# Designing a minibinder against a TadE-like protein

The target was a TadE-like domain-containing protein from Catenulispora, and the sequence used may be just one domain of it.

Target sequence: MPLVVFVLMLIIQAGAYYHAQQVAKMAADRAVAVARTEYGTAGFGQVQADRVLKVVGDGSLSDARVNVTRASNEVTVALHANAPHFVPFWPTTISVVSSGPVEAFDEGGHRG

Its binding site ran along a helix that began with hydrophobic side chains and turned more polar farther on. Part of another helix and nearby loops completed the surface. The binder was a 91-residue miniprotein that met this site with two helices.

Starting binder: NAAIKKIKQFIKMIKMKIKYAEKRIEKLEKRLEELREEGEEEEAEEVAEEIMQLIQLLKVMKFDYSLAAIALKIAEEEEEKEKEKEKKEKQ

The predicted pose of the binder on its target:
């Protein structure tokens, strides 16, 4: 196999890996957007992430696992998956973390 | 040979995903118009953000496709050169 073809396969692998990371980022960001709303839940975030992965991520990611955590002030979404690979030594694991503040209206504007 | 096969397989996969993303964007654009006509501005904004993310993803996929197409052409030309060289060496 000529060196030129091998280098081209590495470039394609990098592109595929980058694409998979962008899909994962999109899924995590959309999950945060839903889970951080005033009436949002970790479960709503989970459903949204799963929908994005099903619609956009099919074939670009495998074994995707999404963990959504809604704390009092912050939502965190961690997504782990595998990207397709052309070369045996290229890392296939993808990990993305996205977070955002929980939306809250200031209703406690009491005197003081 | 194996490299050419893998590149062709990647091209097939990415072309399908490009088509899917374009169709999804079209669907969401129609839904966005409907939501704005109904005055559902909060839901419309969420749909608009999804469209923007899909457009960014589409740009990345089209760039990857272009690179893979170039890589395939070069790999096929290299294979043809090797076959011609082998023919000339066999007397």
């Amino acid at each position: 196999m000529p060196l030129v073809v091998f280098v081209l396969m590495l470039i394609i692998q990098a592109g595929a890996y980058y694409h998979a990371q962008q899909v994962a980022k999109m899924a995590a960001d959309r999950a945060v957007a839903v889970a951080r709303t005033e009436y949002g839940t970790a479960g709503f975030g989970q459903v949204q992430a799963d929908r994005v992965l099903k619609v956009v991520g099919d074939g670009s990611l495998s074994d995707a696992r999404v963990n959504v955590t809604r704390a009092s002030n912050e939502v965190t979404v961690a997504l782990h998956a595998n990207a397709p690979h052309f070369v045996p030594f290229w890392p296939t694991t993808i990990s993305v973390v996205s977070s955002g503040p929980v939306e809250a209206f200031d209703e406690g504007g009491h005197r003081g | 040979n194996a490299a050419i096969k893998k590149i062709k397989q990647f091209i097939k996969m990415i072309k399908m995903k490009i088509k899917y993303a374009e169709k999804r964007i079209e669907k969401l654009e129609k839904r966005l118009e409907e939501l704005r006509e109904e005055g559902e501005e909060e839901e419309a904004e969420e749909v608009a953000e999804e469209i923007m993310q899909l457009i960014q993803l589409l740009k990345v996929m089209k760039f990857d496709y272009s690179l893979a197409a170039i890589a395939l052409k070069i790999a096929e030309e290299e294979e043809e050169k090797e076959k011609e060289k082998e023919k000339k060496e066999k007397q």

All structures and outcomes here came from computer prediction, and no experiment confirmed them. Each design was made by editing the current lead, initially the starting binder, and was compared with it.

## The first helix and the target's loops

The first edit was Lys17Met. The binder's lysine had hydrogen-bonded to the backbone of target Val56 and Asp58 and rested against Ser60. Predicted binding was weaker, and the complex could not be modelled with confidence. Methionine has similar length but no charged amino group, so it probably could not satisfy those backbone partners.

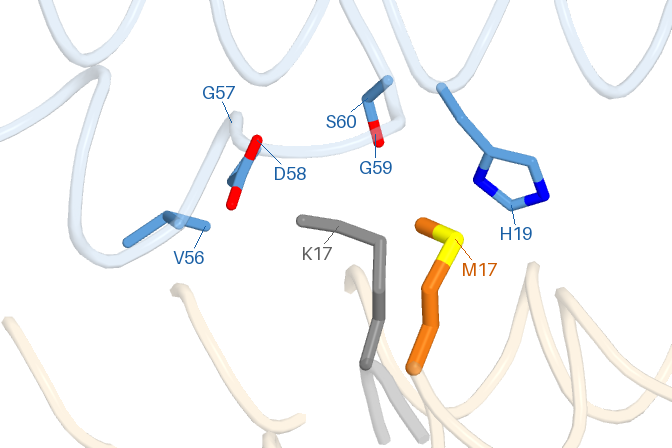
Lys17Met near target Val56, Asp58 and Ser60, with the old side chain gray, the new one orange and target residues blue. Each close-up shows one of several predicted models, with close polar atoms joined by dashes; some don't hold up in repeat predictions, and the text doesn't count them.

Lys6Arg replaced a lysine that lay against target Phe86. The design ranked about level with the current lead and was not kept. Arginine touched the same ring, suggesting that either long, basic side chain could serve.

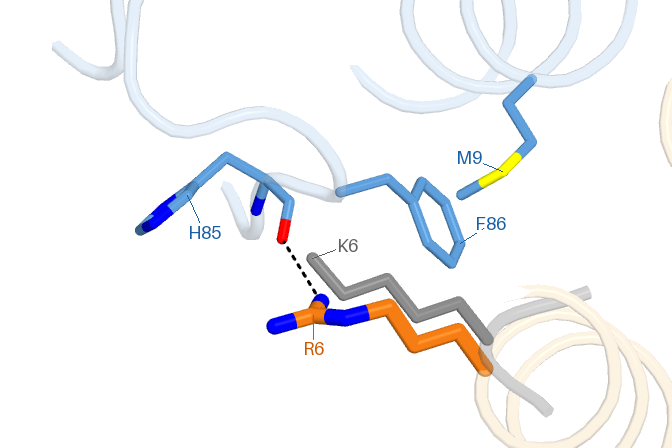
Lys6Arg beside target Met9, His85 and Phe86.

## Hydrophobic contacts on both helices

Tyr20Lys and Leu57Glu came together. The tyrosine had touched target Val55, while the leucine, on the binder's second helix, sat among target His19, Gln22, Val23 and Val56. This was a poorer predicted binder, with no reliable placement on the target. Both edits put charge against nonpolar surface, and either could have been responsible.

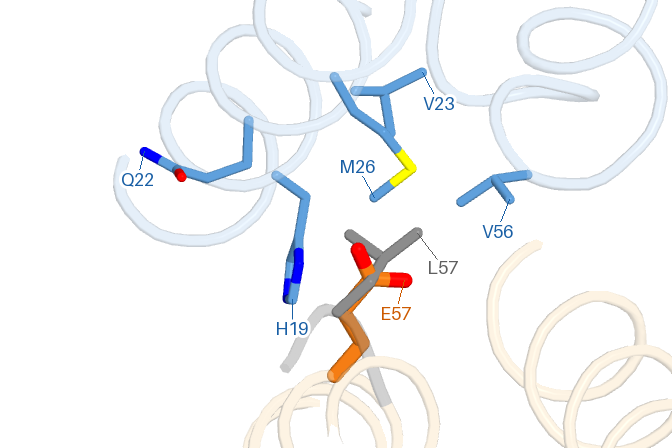
Leu57Glu among target His19, Gln22, Val23 and Val56.

Leu57Phe changed that same enclosed leucine on its own. The design ranked lower, and its binding arrangement was uncertain. Since phenylalanine is also hydrophobic, the position seemed to demand a particular size and shape as well.

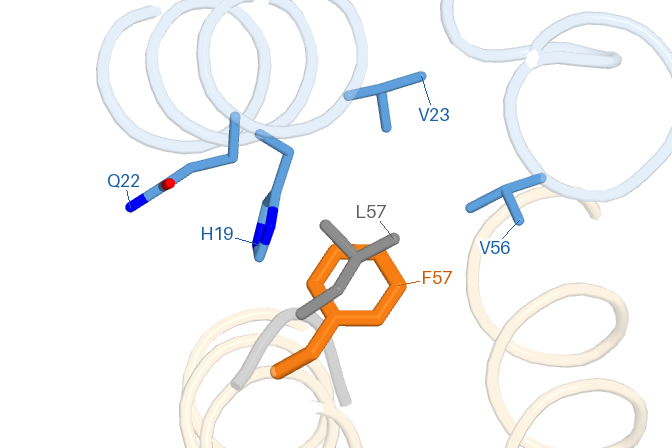
Leu57Phe with target His19, Gln22, Val23 and Val56.

Phe10Leu replaced a ring that nestled against target Ile12, Ala16 and Phe86. Predicted binding was essentially unchanged, and the current lead stayed. Leucine still reached Ile12 and Phe86, though not Ala16, which may have been enough. Elsewhere, binder Glu50 took over Glu49's salt bridge to target Arg30, and binder Lys6 and Lys17 lost contacts with target Phe86 and Val56, respectively.

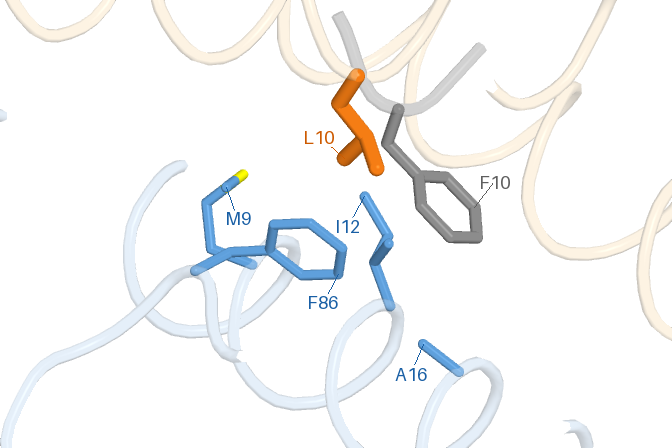
Phe10Leu near target Ile12, Ala16 and Phe86.

The next design paired Ala3Ile with Gln53Glu. The alanine had touched target Met9, and the glutamine had lain along target Met26. The result was expected to be a weaker binder and gave no trustworthy complex. Isoleucine may have crowded Met9, or glutamate may have been repelled by nearby target Asp29, but the effects could not be separated.

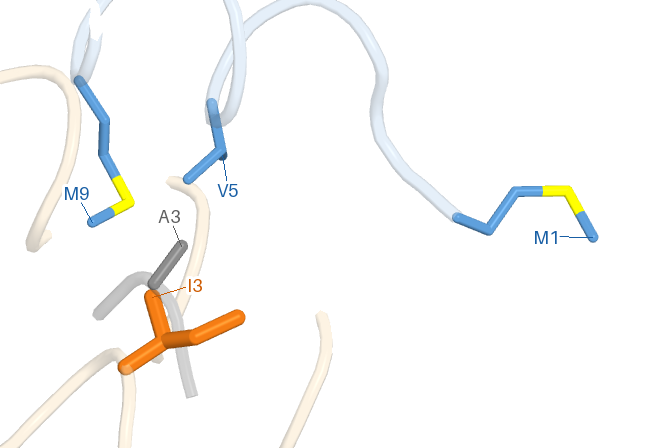
Ala3Ile beside target Met1, Val5 and Met9.

## The surface around target Arg30

Glu46Asp shortened a residue that had a backbone hydrogen bond with target Arg30. The ranking hardly moved, and the edit was not adopted. Aspartate formed a salt bridge with Arg30 instead, apparently trading one polar contact for another of similar worth.

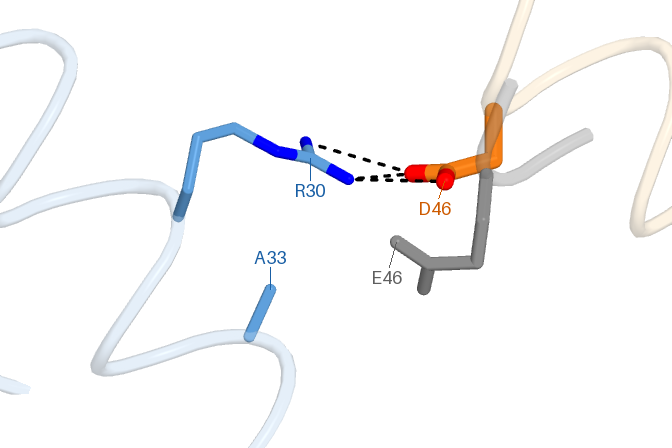
Glu46Asp near target Arg30 and Ala33.

Glu50Met was combined with Met61Leu. The glutamate had rested on target Met26, and the methionine on target His19. Predicted binding weakened, leaving no dependable model of the contacts. Losing an acid near target Arg30 was one plausible cause, and a branched, nonpolar side chain beside His19 was another.

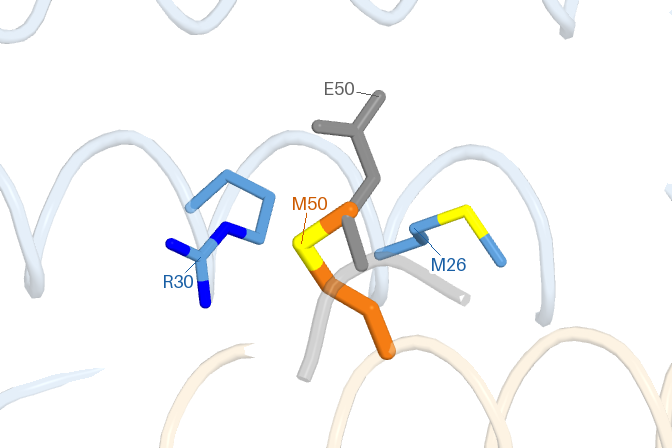
Glu50Met with target Met26 and Arg30.

Met13Gln and Glu46Gln were tried together. The methionine had only grazed target Gly59, and the glutamate had its backbone hydrogen bond with target Arg30. This design ranked higher and became the current lead, carrying both edits forward. Binder Gln13 had no consistent partner, and Gln46 merely brushed Arg30. Binder Leu67 gained contact with target Ile12, while Lys17 lost its bond to the target Val56 backbone. These contacts did not explain the gain or single out either edit.

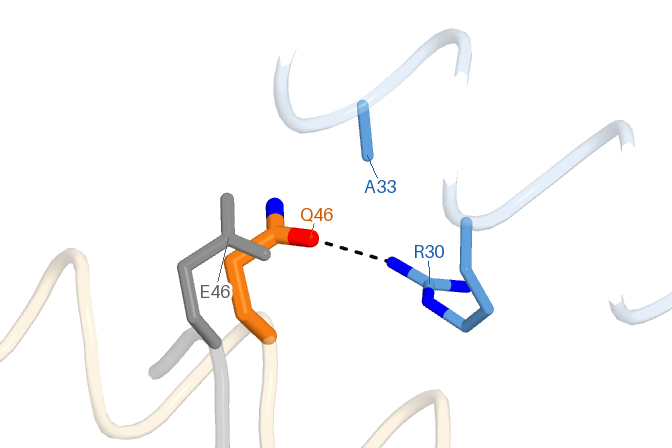
Glu46Gln beside target Arg30 and Ala33.

## The loop around target Asp58

Lys17Arg was paired with Tyr65His. In the current lead, the lysine hydrogen-bonded to target Ser60, and the tyrosine had no regular contact with the target. The design was neither a better nor a poorer predicted binder and was set aside. Arginine leaned on Ser60 without the hydrogen bond, histidine found no steady partner, and binder Phe10 picked up contact with target Ala16. The small changes may have balanced out.

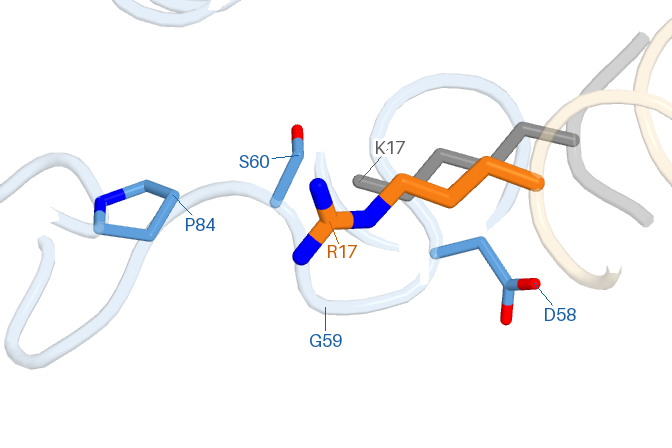
Lys17Arg near target Asp58, Gly59 and Ser60.

Met16Arg altered a residue that had no lasting contact with the target. Predicted binding was stronger, and this design became the current lead. The arginine formed a salt bridge with target Asp58, and binder Phe63 came against target Ile11. A long, positive side chain within reach of the loop's acid most likely accounted for the gain.

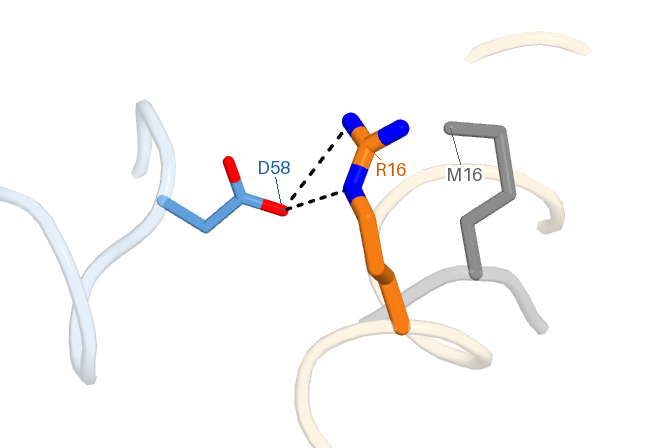
Met16Arg with target Asp58.

Next came Lys17Val with Glu50Arg. The lysine had touched target Asp58 and hydrogen-bonded to Ser60, while the glutamate lay against target Met26 and Arg30. The design ranked far lower. The binder shifted, with its Val17 now against target Val23 and its Arg50 lacking a stable partner. Some new contacts formed, but binder Glu49 lost its salt bridge to target Arg30, and Gln53 and Leu57 left target Met26 and Val23, respectively. Valine cannot hydrogen-bond through its side chain, and arginine would repel Arg30, so either edit could have dislodged the binder.

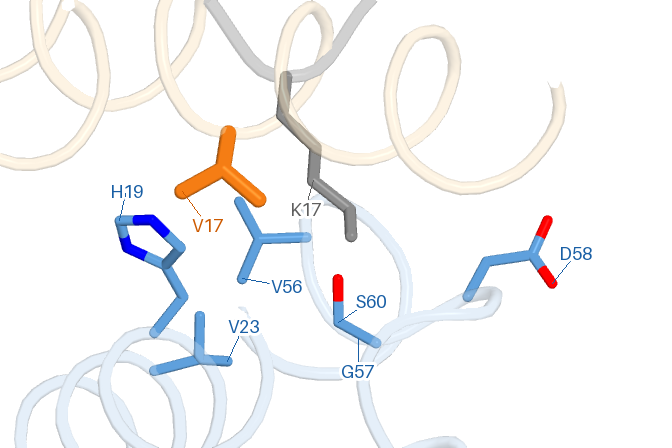
Lys17Val near target Val23, Asp58 and Ser60.

Lys17Arg was then combined with Glu41Lys. The lysine still met target Asp58 and Ser60, whereas the glutamate had no persistent target contact. This was a better predicted binder, and both edits passed into the current lead. Binder Arg17 hydrogen-bonded to the backbone of target Gly57 and Asp58 and lay against Asp58 and Ser60. Binder Lys41 found no steady partner, and Lys6 drew away from target Phe86. Arginine's several hydrogen-bond donors may have suited the loop, but it had brought no gain in its earlier pairing, so it could not take sole credit.

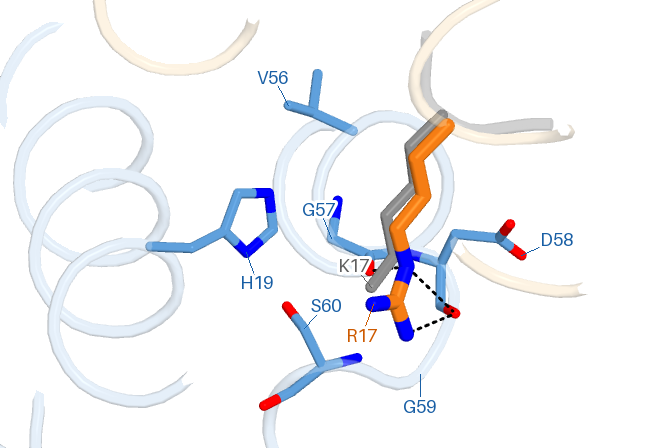
Lys17Arg with target Gly57, Asp58 and Ser60.

## Along the target's long helix

Glu50Gln and Leu57Ala were made together. The glutamate had contacted target Met26 and Arg30, and the leucine had filled the space by target His19, Gln22 and Val23. Predicted binding was much weaker, and no convincing complex emerged. Alanine probably left a gap, and glutamine removed a negative charge near Arg30, though their shares of the loss were unknown.

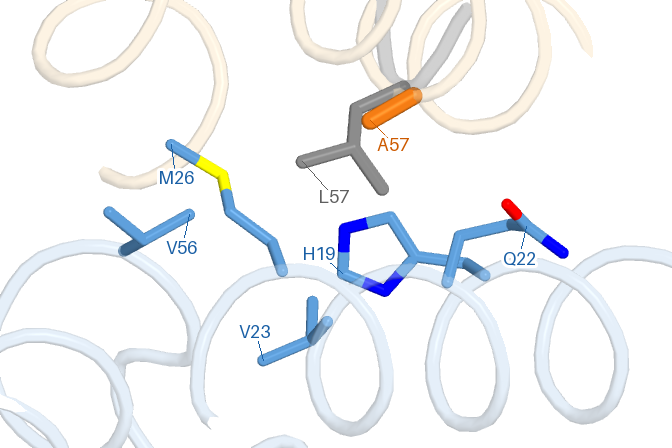
Leu57Ala, with the variant laid onto the earlier design's pose, near target His19, Gln22 and Val23.

Another design joined Lys6Ile to Asp64Trp. The lysine now only skimmed target Phe86, while the aspartate touched target Ile12 and Gly15 and hydrogen-bonded to the Ala16 backbone. It was expected to be a far weaker binder, and its position on the target was unresolved. Tryptophan was probably too bulky and too nonpolar for this close approach to the target helix, although the isoleucine may have contributed.

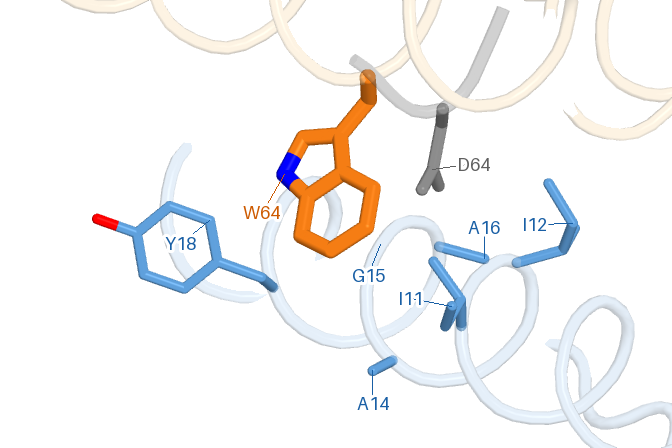
Asp64Trp beside target Ile12, Gly15 and Ala16.

Glu50Thr was paired with Ala71Val. The glutamate had lain against target Met26 and Arg30, and the alanine against target Leu8. The design ranked far below the current lead. Valine still touched Leu8, but threonine scarcely reached Arg30. Binder Gln46 and Glu49 lost their bonds to target Arg30, and Gln53 its hydrogen bond to target Asp29. The shorter, neutral threonine may have unsettled this polar network, or the larger valine may have nudged the helix away.

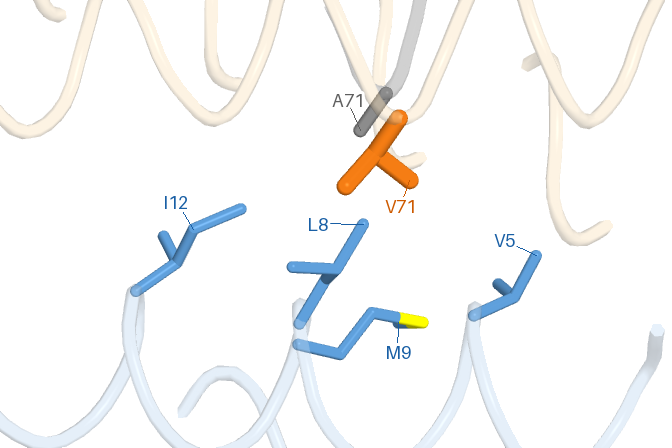
Ala71Val near target Val5, Leu8 and Ile12.

Met61Asn replaced the methionine resting on target His19. The design was expected to be a stronger binder and became the current lead. Asparagine kept that contact and added a hydrogen bond to the histidine, probably a better match for its polar ring. Binder Arg17 also gained contact with target His19 and a hydrogen bond to Ser60, and Lys6 reached target Met9. Meanwhile, binder Asp64 and Leu67 left target Ile12, and Asp64 lost its bond to the target Ala16 backbone.

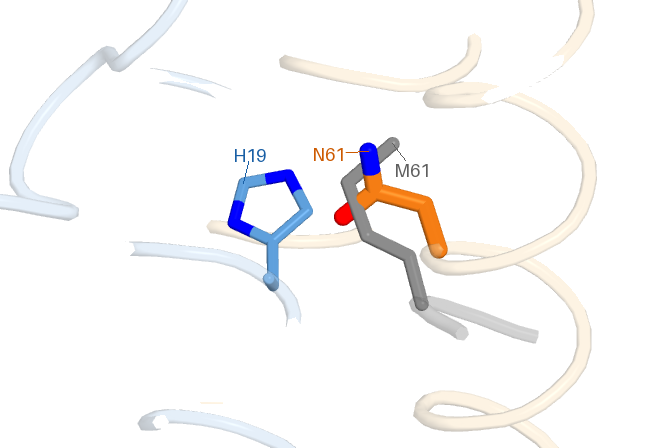
Met61Asn with target His19.

Asp64Ala trimmed an aspartate that by then rested only on target Gly15. This was a much poorer predicted binder, and the edit was dropped. Alanine made no steady contact, binder Arg17 lost its bond to the target Gly57 backbone, and binder Asn61 and Ala71 no longer pressed against target His19 and Ile12, respectively. Aspartate's size and polarity may have helped seat the helix, although its modest contact did not fully explain so large a loss.

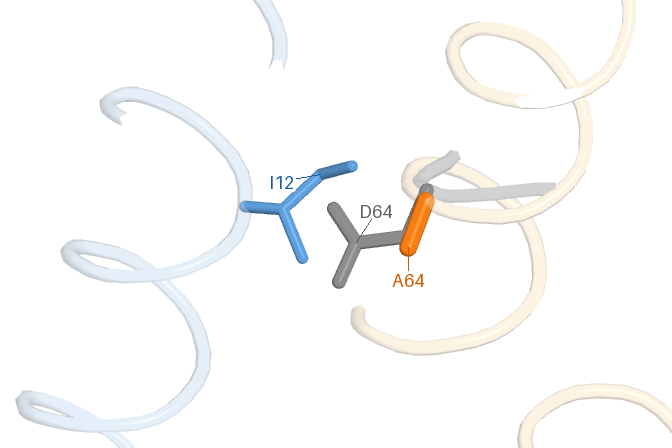
Asp64Ala near target Ile12, with the old binder laid onto the new pose.

## The whole interface

The best design was the one produced by Met61Asn, which also carried Met13Gln, Met16Arg, Lys17Arg, Glu41Lys and Glu46Gln. It ranked far higher than the starting binder, and its interface was predicted with confidence.

Final binder: NAAIKKIKQFIKQIKRRIKYAEKRIEKLEKRLEELREEGEKEEAEQVAEEIMQLIQLLKVNKFDYSLAAIALKIAEEEEEKEKEKEKKEKQ

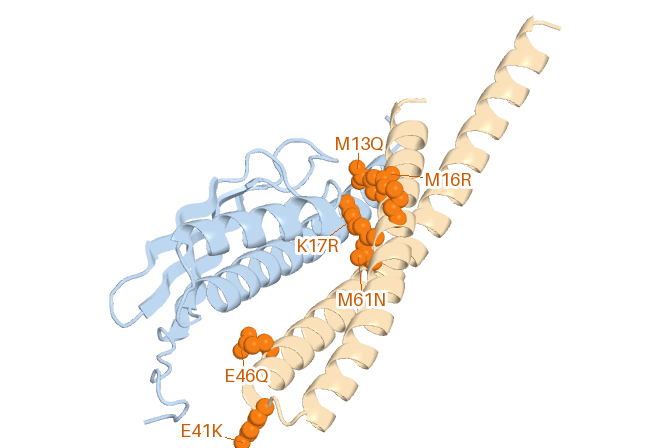
The final complex, with the target pale blue, the binder pale orange and side chains that differ from the start as orange spheres.

At the target's Gly57 to Ser60 loop, the predictions favored long, basic side chains: binder Arg16 for the Asp58 salt bridge, and arginine or lysine at position 17 for hydrogen bonds. Along the target's long helix, they favored asparagine at binder position 61 for His19, aspartate at 64 against Gly15, and leucine at 57 by Gln22 and Val23. Phenylalanine or leucine served at binder position 10, against target Ile12 and Phe86.

Around target Arg30, the favored arrangement kept binder Glu49, Glu50 and Gln53, while position 46 tolerated an acid or an amide. Every design that replaced Glu50 ranked lower, though each also carried a second edit.

The predictions argued against a nonpolar residue at binder position 17, a larger, smaller or charged one at 57, and alanine or probably tryptophan at 64. Overall, they favored snug hydrophobic packing, with polar partners for the target's histidine, loop backbone and charged side chains.